# Binding a charged helical surface on a sigma-70 region 4 protein

The site mixes acidic and basic side chains on neighbouring helices with a few nonpolar ones, including a tyrosine and a terminal tryptophan. A binder must accommodate both signs of charge while paying for the water it displaces. The target is an RNA polymerase sigma-70 region 4 domain-containing protein from Paenibacillus, and the binder is a helical minibinder of 87 residues. All structures and binding effects are computed with a model, not measured.

Target sequence: MLAEQLELFPRATKEDIEATRQLLDEYVACVNNVKVLEEDGIEKLDPEEKKTYDKSVYKINRLNRAVKLIVNQDIREIIKYRYIEGNGHSLTIQKYAKVMDVSTVNRKINKGIESIADSLIKW

Starting binder: SEEAERLLEEFKRLIRELEEIEEEHPDNEALKRAVKPLAYDYEDFEDRIDKAERSGKGNERMIRIWMSVIRRRIEQIRALIEKARSS

Predicted starting complex, target first:
Amino acid sequence: MLAEQLELFPRATKEDIEATRQLLDEYVACVNNVKVLEEDGIEKLDPEEKKTYDKSVYKINRLNRAVKLIVNQDIREIIKYRYIEGNGHSLTIQKYAKVMDVSTVNRKINKGIESIADSLIKW
Amino acid sequence: SEEAERLLEEFKRLIRELEEIEEEHPDNEALKRAVKPLAYDYEDFEDRIDKAERSGKGNERMIRIWMSVIRRRIEQIRALIEKARSS
Repeated sequence: MLAEQLELFPRATKEDIEATRQLLDEYVACVNNVKVLEEDGIEKLDPEEKKTYDKSVYKINRLNRAVKLIVNQDIREIIKYRYIEGNGHSLTIQKYAKVMDVSTVNRKINKGIESIADSLIKW
Repeated sequence: SEEAERLLEEFKRLIRELEEIEEEHPDNEALKRAVKPLAYDYEDFEDRIDKAERSGKGNERMIRIWMSVIRRRIEQIRALIEKARSS
């Protein structure tokens, strides 16, 4: 609420987009960390493990929300396939270049990262 | 770098200021939600600066990227402090 009133229409800079790309590359690792700690039992975590758990959950939740806010369905699905499901660039190209030019796939990925970055700087 | 350390110190200082305001307004749930994750942001930024400084070639670009992100977050926290005080 308060942060929204500061910048009604903020735009991510190229630095924000690059930082967002790094966060997306780390998504699956964050999910794996949460899974390992949950297998140990959340109530049994020591303070350092609890801090790691809470930080990872925070990152995951921010990215999940930002992905849901991508307006274009094709872009959202490509982003999910590449980053949320962790398939990586090569498999993403193999899957989607069958139905669109590789340059179009790359452009849609970049637009998705930009949308996520725009959402993340608001929060 | 000295500039990155200065930014991280400012970020931590602003978090402490906002936490003090939060304590003065215990029934402000929106403020609580805004303050709670800031420690996670700080630690993540600290780790990223440290990692960038330890990488060889290209560390300047990575430091610049994360310093830009940190500066934006600082401005957001400053604005949140101003809003919280004027309410």

Each mutant is built on and compared with the reference, the best design so far. Replacements are always in the binder, and target residues are labelled as such.

## Helix 3 and the acidic patch

The first mutant carries E43D, I65K and S68T, and predicted affinity decreases sharply. In the starting design, E43 forms a salt bridge with target K51, I65 lies against target E15, E18 and A19, and S68 also meets target E15. The mutant has no reliable bound structure. Although lysine looks complementary to these glutamates, it may sacrifice the packing of isoleucine.

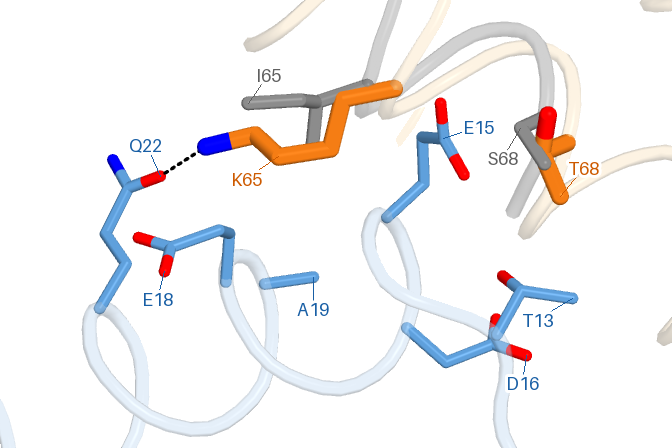
I65K and S68T near target E15, E18 and A19, with old side chains gray, new ones orange and target residues blue. The close-ups each come from a single predicted structure, whose polar contacts are dashed; the text follows the consensus of the predictions, so the two can differ.

With I65V, R72Q and L80R, predicted affinity again decreases greatly. R72 originally pairs with target D16 and rests on target I121, whereas L80 has no stable partner. Glutamine cannot form that salt bridge and valine offers less packing surface, but the mutant's placement is too uncertain to show either effect.

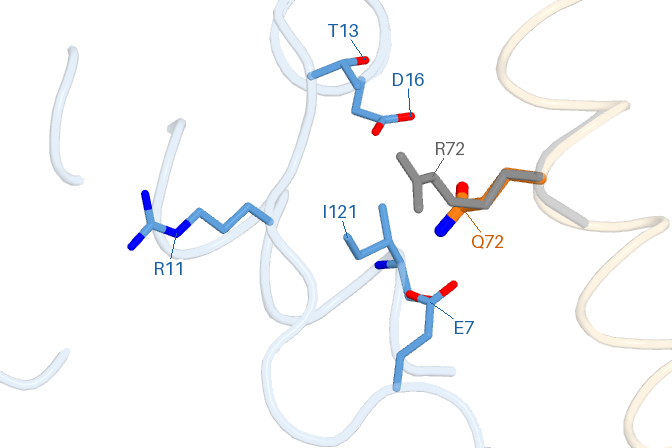
R72Q, overlaid on the earlier design's pose, near target D16 and I121.

Combining I65H, R72L and Q76W produces a large decrease in predicted affinity. The replacements alter the packing at position 65, remove the charge facing target D16, and take away the amide that hydrogen-bonds to the backbone of target I121. No dependable complex emerges, and any of the three may contribute.

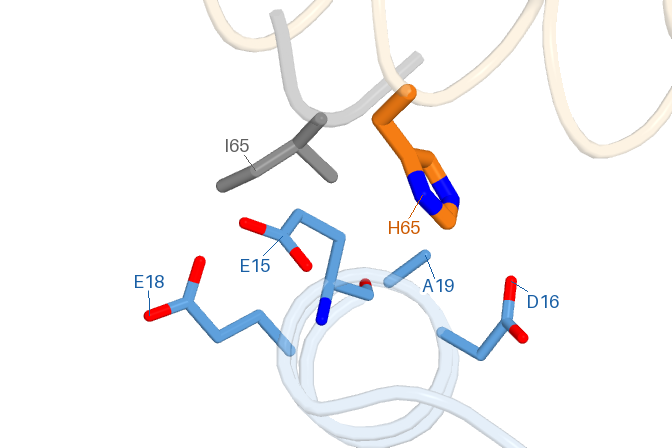
I65H beside target E15, E18 and A19.

Predicted affinity increases with A30T and W66Y, and this mutant becomes the reference. Y66 keeps the tryptophan's contact with target A19 but loses its packing and hydrogen bond with target Q22, while T30 only grazes target L8. Elsewhere, binder A34 and L38 gain contact with target W123, and binder M62 with target E18. Binder Y40 leaves target D54, and binder D41 leaves target Y58. The smaller ring may let the binder settle toward the terminal tryptophan, although neither replacement is tested alone.

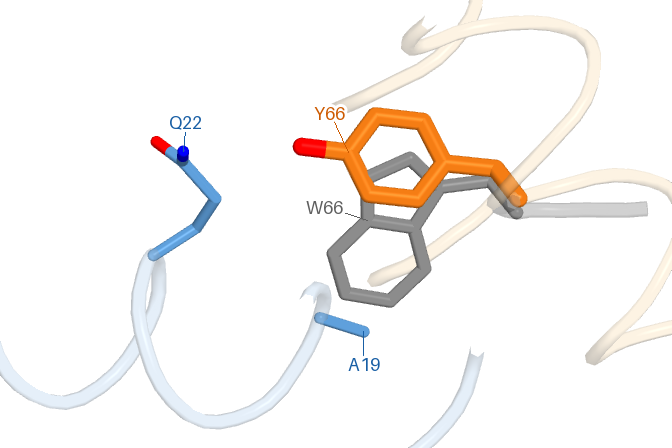
W66Y next to target A19 and Q22.

## Salt bridges on helices 2 and 3

For E43Q with R72K, predicted affinity decreases steeply. In the new reference, E43 still pairs with target K51, while R72 lies against target P10 and T13. The mutant's binding mode is unresolved. Neutralising the glutamate may be costly, or lysine may be a poor substitute for arginine's broad guanidinium group despite having the same charge.

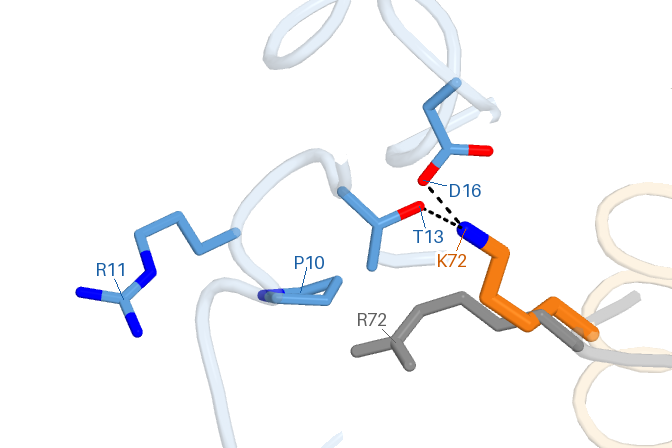
R72K among target P10, T13 and D16.

The R48L and R73H mutant shows a large decrease in predicted affinity. In the reference, R48 bridges to target E26 and contacts target L23, and R73 bridges to target D16 and contacts target I121. Leucine removes a possible repulsion from target K59, but losing both arginines probably outweighs that relief. The new contacts cannot be assigned.

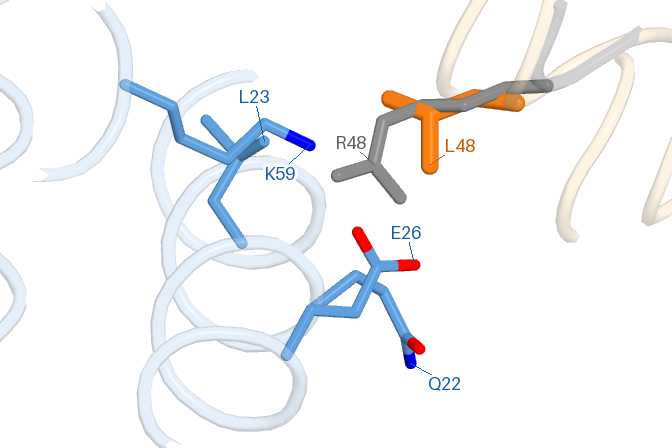
R48L near target L23, E26 and K59.

A34I and D44L together decrease predicted affinity substantially. I34 retains contact with target W123 and adds target A3, while L44 trades a salt bridge with target K59 for packing against target L23. Other polar contacts form, but binder M62 and R72 lose some packing. The added nonpolar contacts apparently do not compensate for these losses.

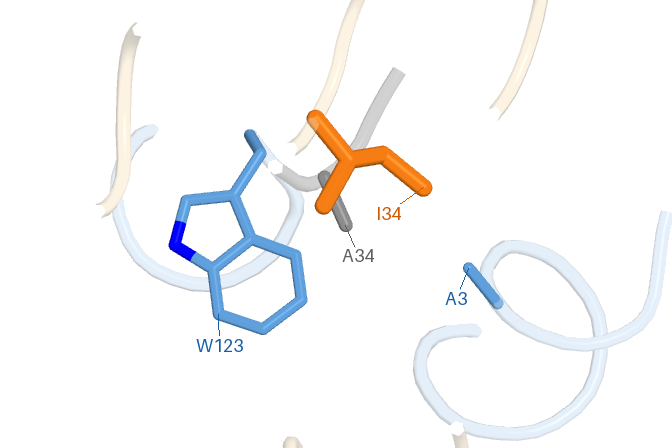
A34I with target A3 and W123.

## Around the target's tyrosine and tryptophan

When K36I, R72Y and A79R are introduced, predicted affinity decreases sharply. In the reference, K36 leans on target Y58, R72 touches target P10 and T13, and A79 has no regular partner. Disturbing the two contacting positions is a plausible cause, though the mutant cannot be placed reliably.

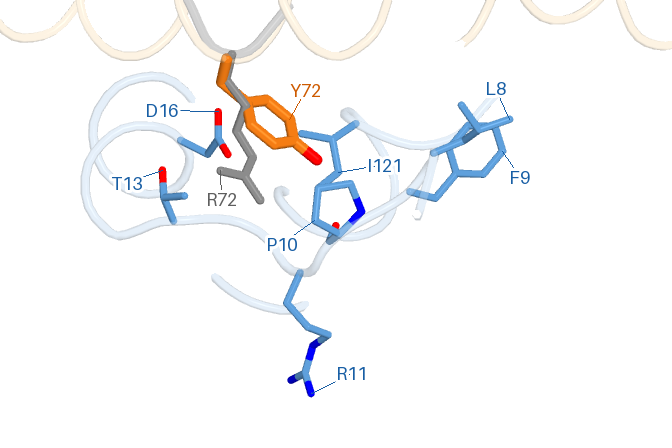
R72Y, superimposed on the earlier design's pose, near target P10, T13 and D16.

The pair A79K and L80W also greatly decreases predicted affinity. Position 79 remains without a lasting contact. L80 had packed against target L8 and W123, whereas W80 merely brushes target L2 and Q5. Binder A34, L38 and Q76 lose target W123 as well, suggesting that the bulkier ring disrupts the cluster around it.

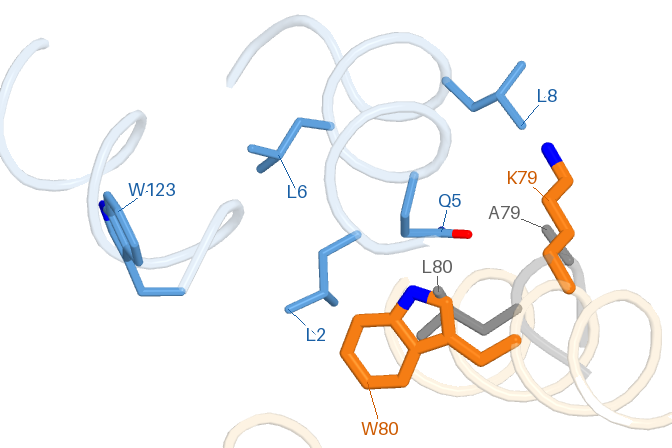
L80W and A79K with target L2, Q5, L8 and W123.

K36L, Y66L and Q76D bring a steep decrease in predicted affinity. The original side chains contact target Y58, A19 and W123, respectively, and no clear binding mode survives. A carboxylate beside the tryptophan could be costly to desolvate, but its effect is inseparable from those of the leucines.

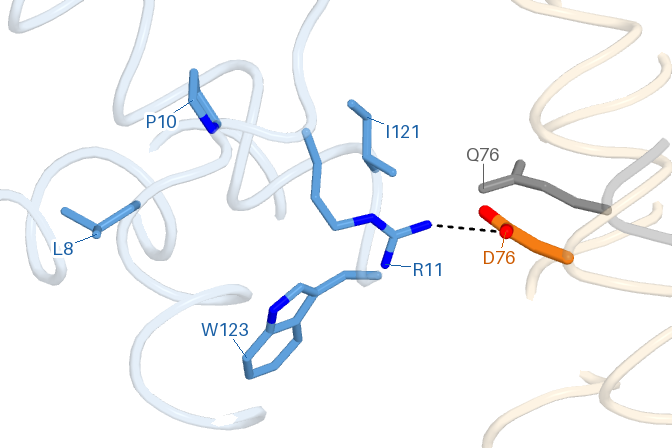
Q76D near target L8, I121 and W123.

With I15L, H25N and P37I, predicted affinity increases, and all three are carried forward. Positions 15 and 25 have no persistent target contact before or after. I37 keeps the proline's contact with target W123 and adds target R62. Binder E43 gains a salt bridge to target K55, while binder M62 and L80 lose target E18 and L8, respectively. Isoleucine may improve packing and regularise helix 2, though the other replacements could also contribute.

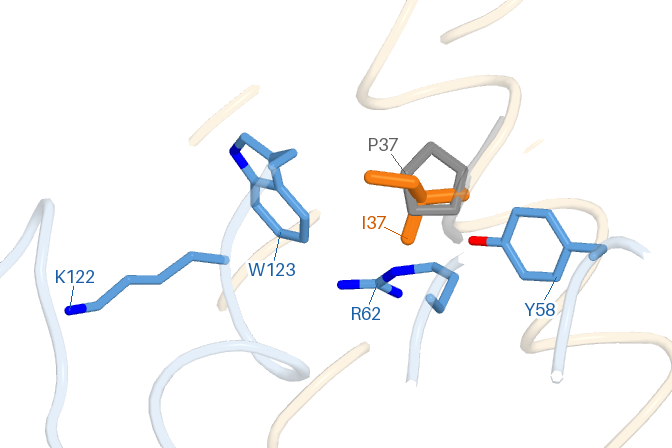
P37I beside target Y58, R62 and W123.

Replacing R72 and L80, as R72E and L80F, strongly decreases predicted affinity. In this reference, R72 pairs with target D16, touches target T13 and hydrogen-bonds to the backbone of target R11, while L80 rests on target W123. Glutamate would plausibly repel the aspartate and phenylalanine might crowd the tryptophan, but there is no trustworthy mutant structure to confirm this.

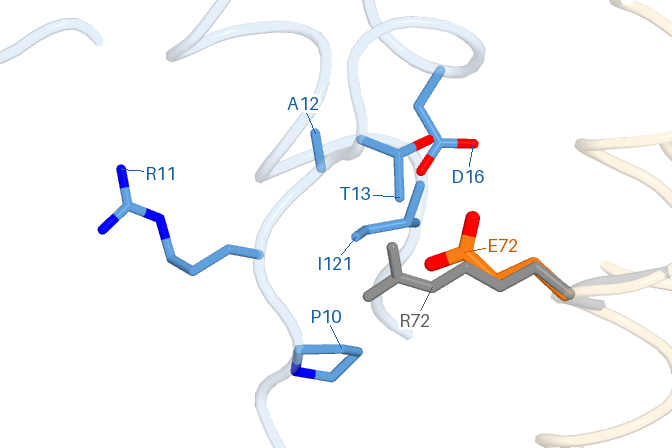
R72E, laid onto the earlier design's pose, near target R11, T13 and D16.

## The helix 2 face and the interface rim

Y40D with D47W gives a large decrease in predicted affinity. The reference lays Y40 against target K55 and Y58 and pairs D47 with the same lysine. The mutant, whose orientation is undetermined, moves the ring and the acid to each other's positions, so their arrangement may matter more than composition.

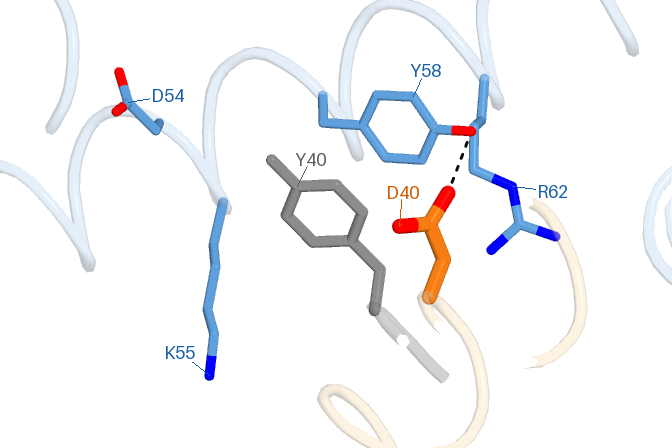
Y40D facing target D54, K55 and Y58.

In the D41W and K83M mutant, predicted affinity decreases greatly. D41 scarcely reaches target R62, whereas W41 packs against target L120. Position 83, previously unengaged, now meets target M1 and Q5. These added contacts do not explain the result.

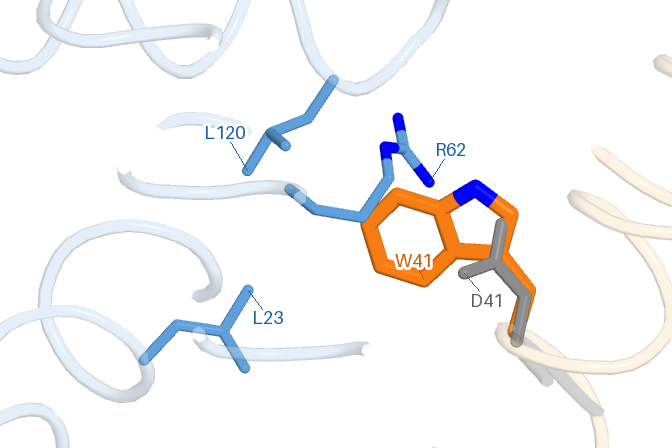
D41W among target L23, R62 and L120.

Y40Q, R72N and R73K decrease predicted affinity sharply. They remove the ring that covers target K55 and Y58, along with both arginines that pair with target D16. The complex is poorly defined, and weakening both helices at once is a likely reason.

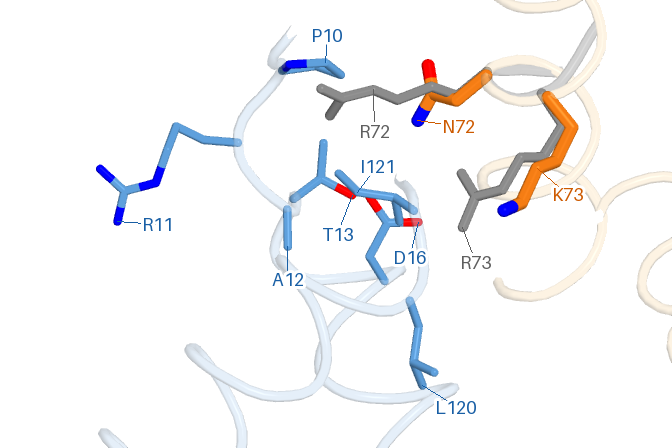
R72N and R73K, overlaid on the earlier design's pose, near target D16 and I121.

After Y40W and D47S, predicted affinity is essentially unchanged, so the reference stays. W40 keeps target K55 and Y58 and adds target D54, while S47 loses the salt bridge and only skims target K55. The larger ring may offset the lost charge, or both replacements may be nearly neutral.

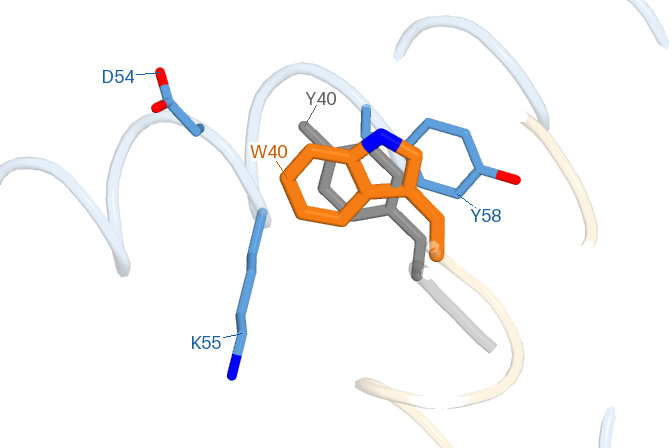
Y40W against target D54, K55 and Y58.

F45Y, N59D and A84V increase predicted affinity and enter the reference. None of these positions contacts the target consistently, before or after. Binder R72 shifts from target R11 and T13 to pack against target D16 and I121, while binder R73 loses its bridge to target D16 and approaches the like-charged target R62. The contacts offer no clear explanation, and the effect may be indirect.

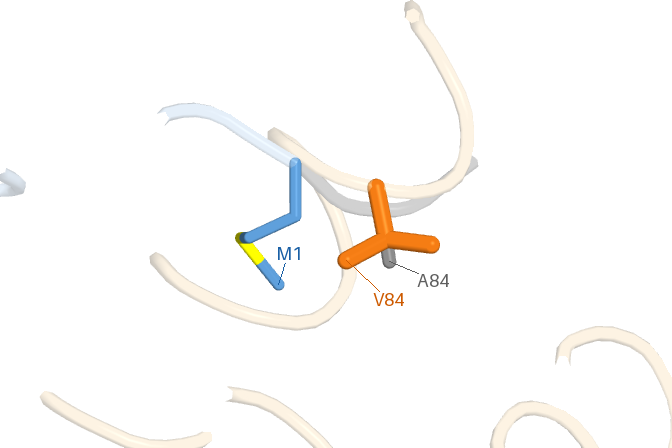
A84V with target M1.

## What the target wants from a binder

The best design carries I15L, H25N, A30T, P37I, F45Y, N59D, W66Y and A84V, and its predicted affinity is far higher than that of the start.

Final binder: SEEAERLLEEFKRLLRELEEIEEENPDNETLKRAVKILAYDYEDYEDRIDKAERSGKGDERMIRIYMSVIRRRIEQIRALIEKVRSS

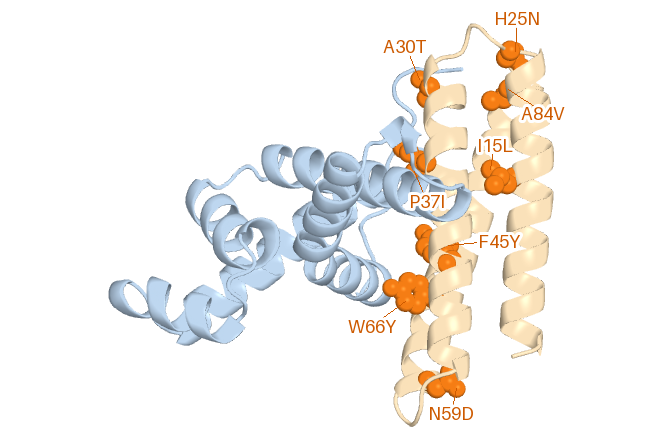
The final complex, with the target pale blue, the binder pale orange and side chains that differ from the start as orange spheres.

Because every mutant combines replacements, preferences at single positions are inferences. The predictions favor enclosing target W123 with binder R33, A34, I37, L38, Q76 and L80, a largely aliphatic cluster. They also favor an aromatic residue at binder position 40, tyrosine or tryptophan, against target K55 and Y58. On helix 3, they favor I65 against target E15 and E18, and Y66 over target A19.

Among polar contacts, the predictions favor binder D44 opposite target K59, and arginines at binder positions 48 and 72 opposite target E26 and D16. Binder R73 and Q76 supply hydrogen bonds to the target backbone near its C terminus. The salt bridge from binder D47 appears dispensable, at least alongside W40.

The predictions argue against replacing binder R72, since every mutant that does so fares far worse. They also disfavor combinations that strip other paired charges, put bulky residues at binder position 80, or add hydrophobic contacts at the expense of established ones.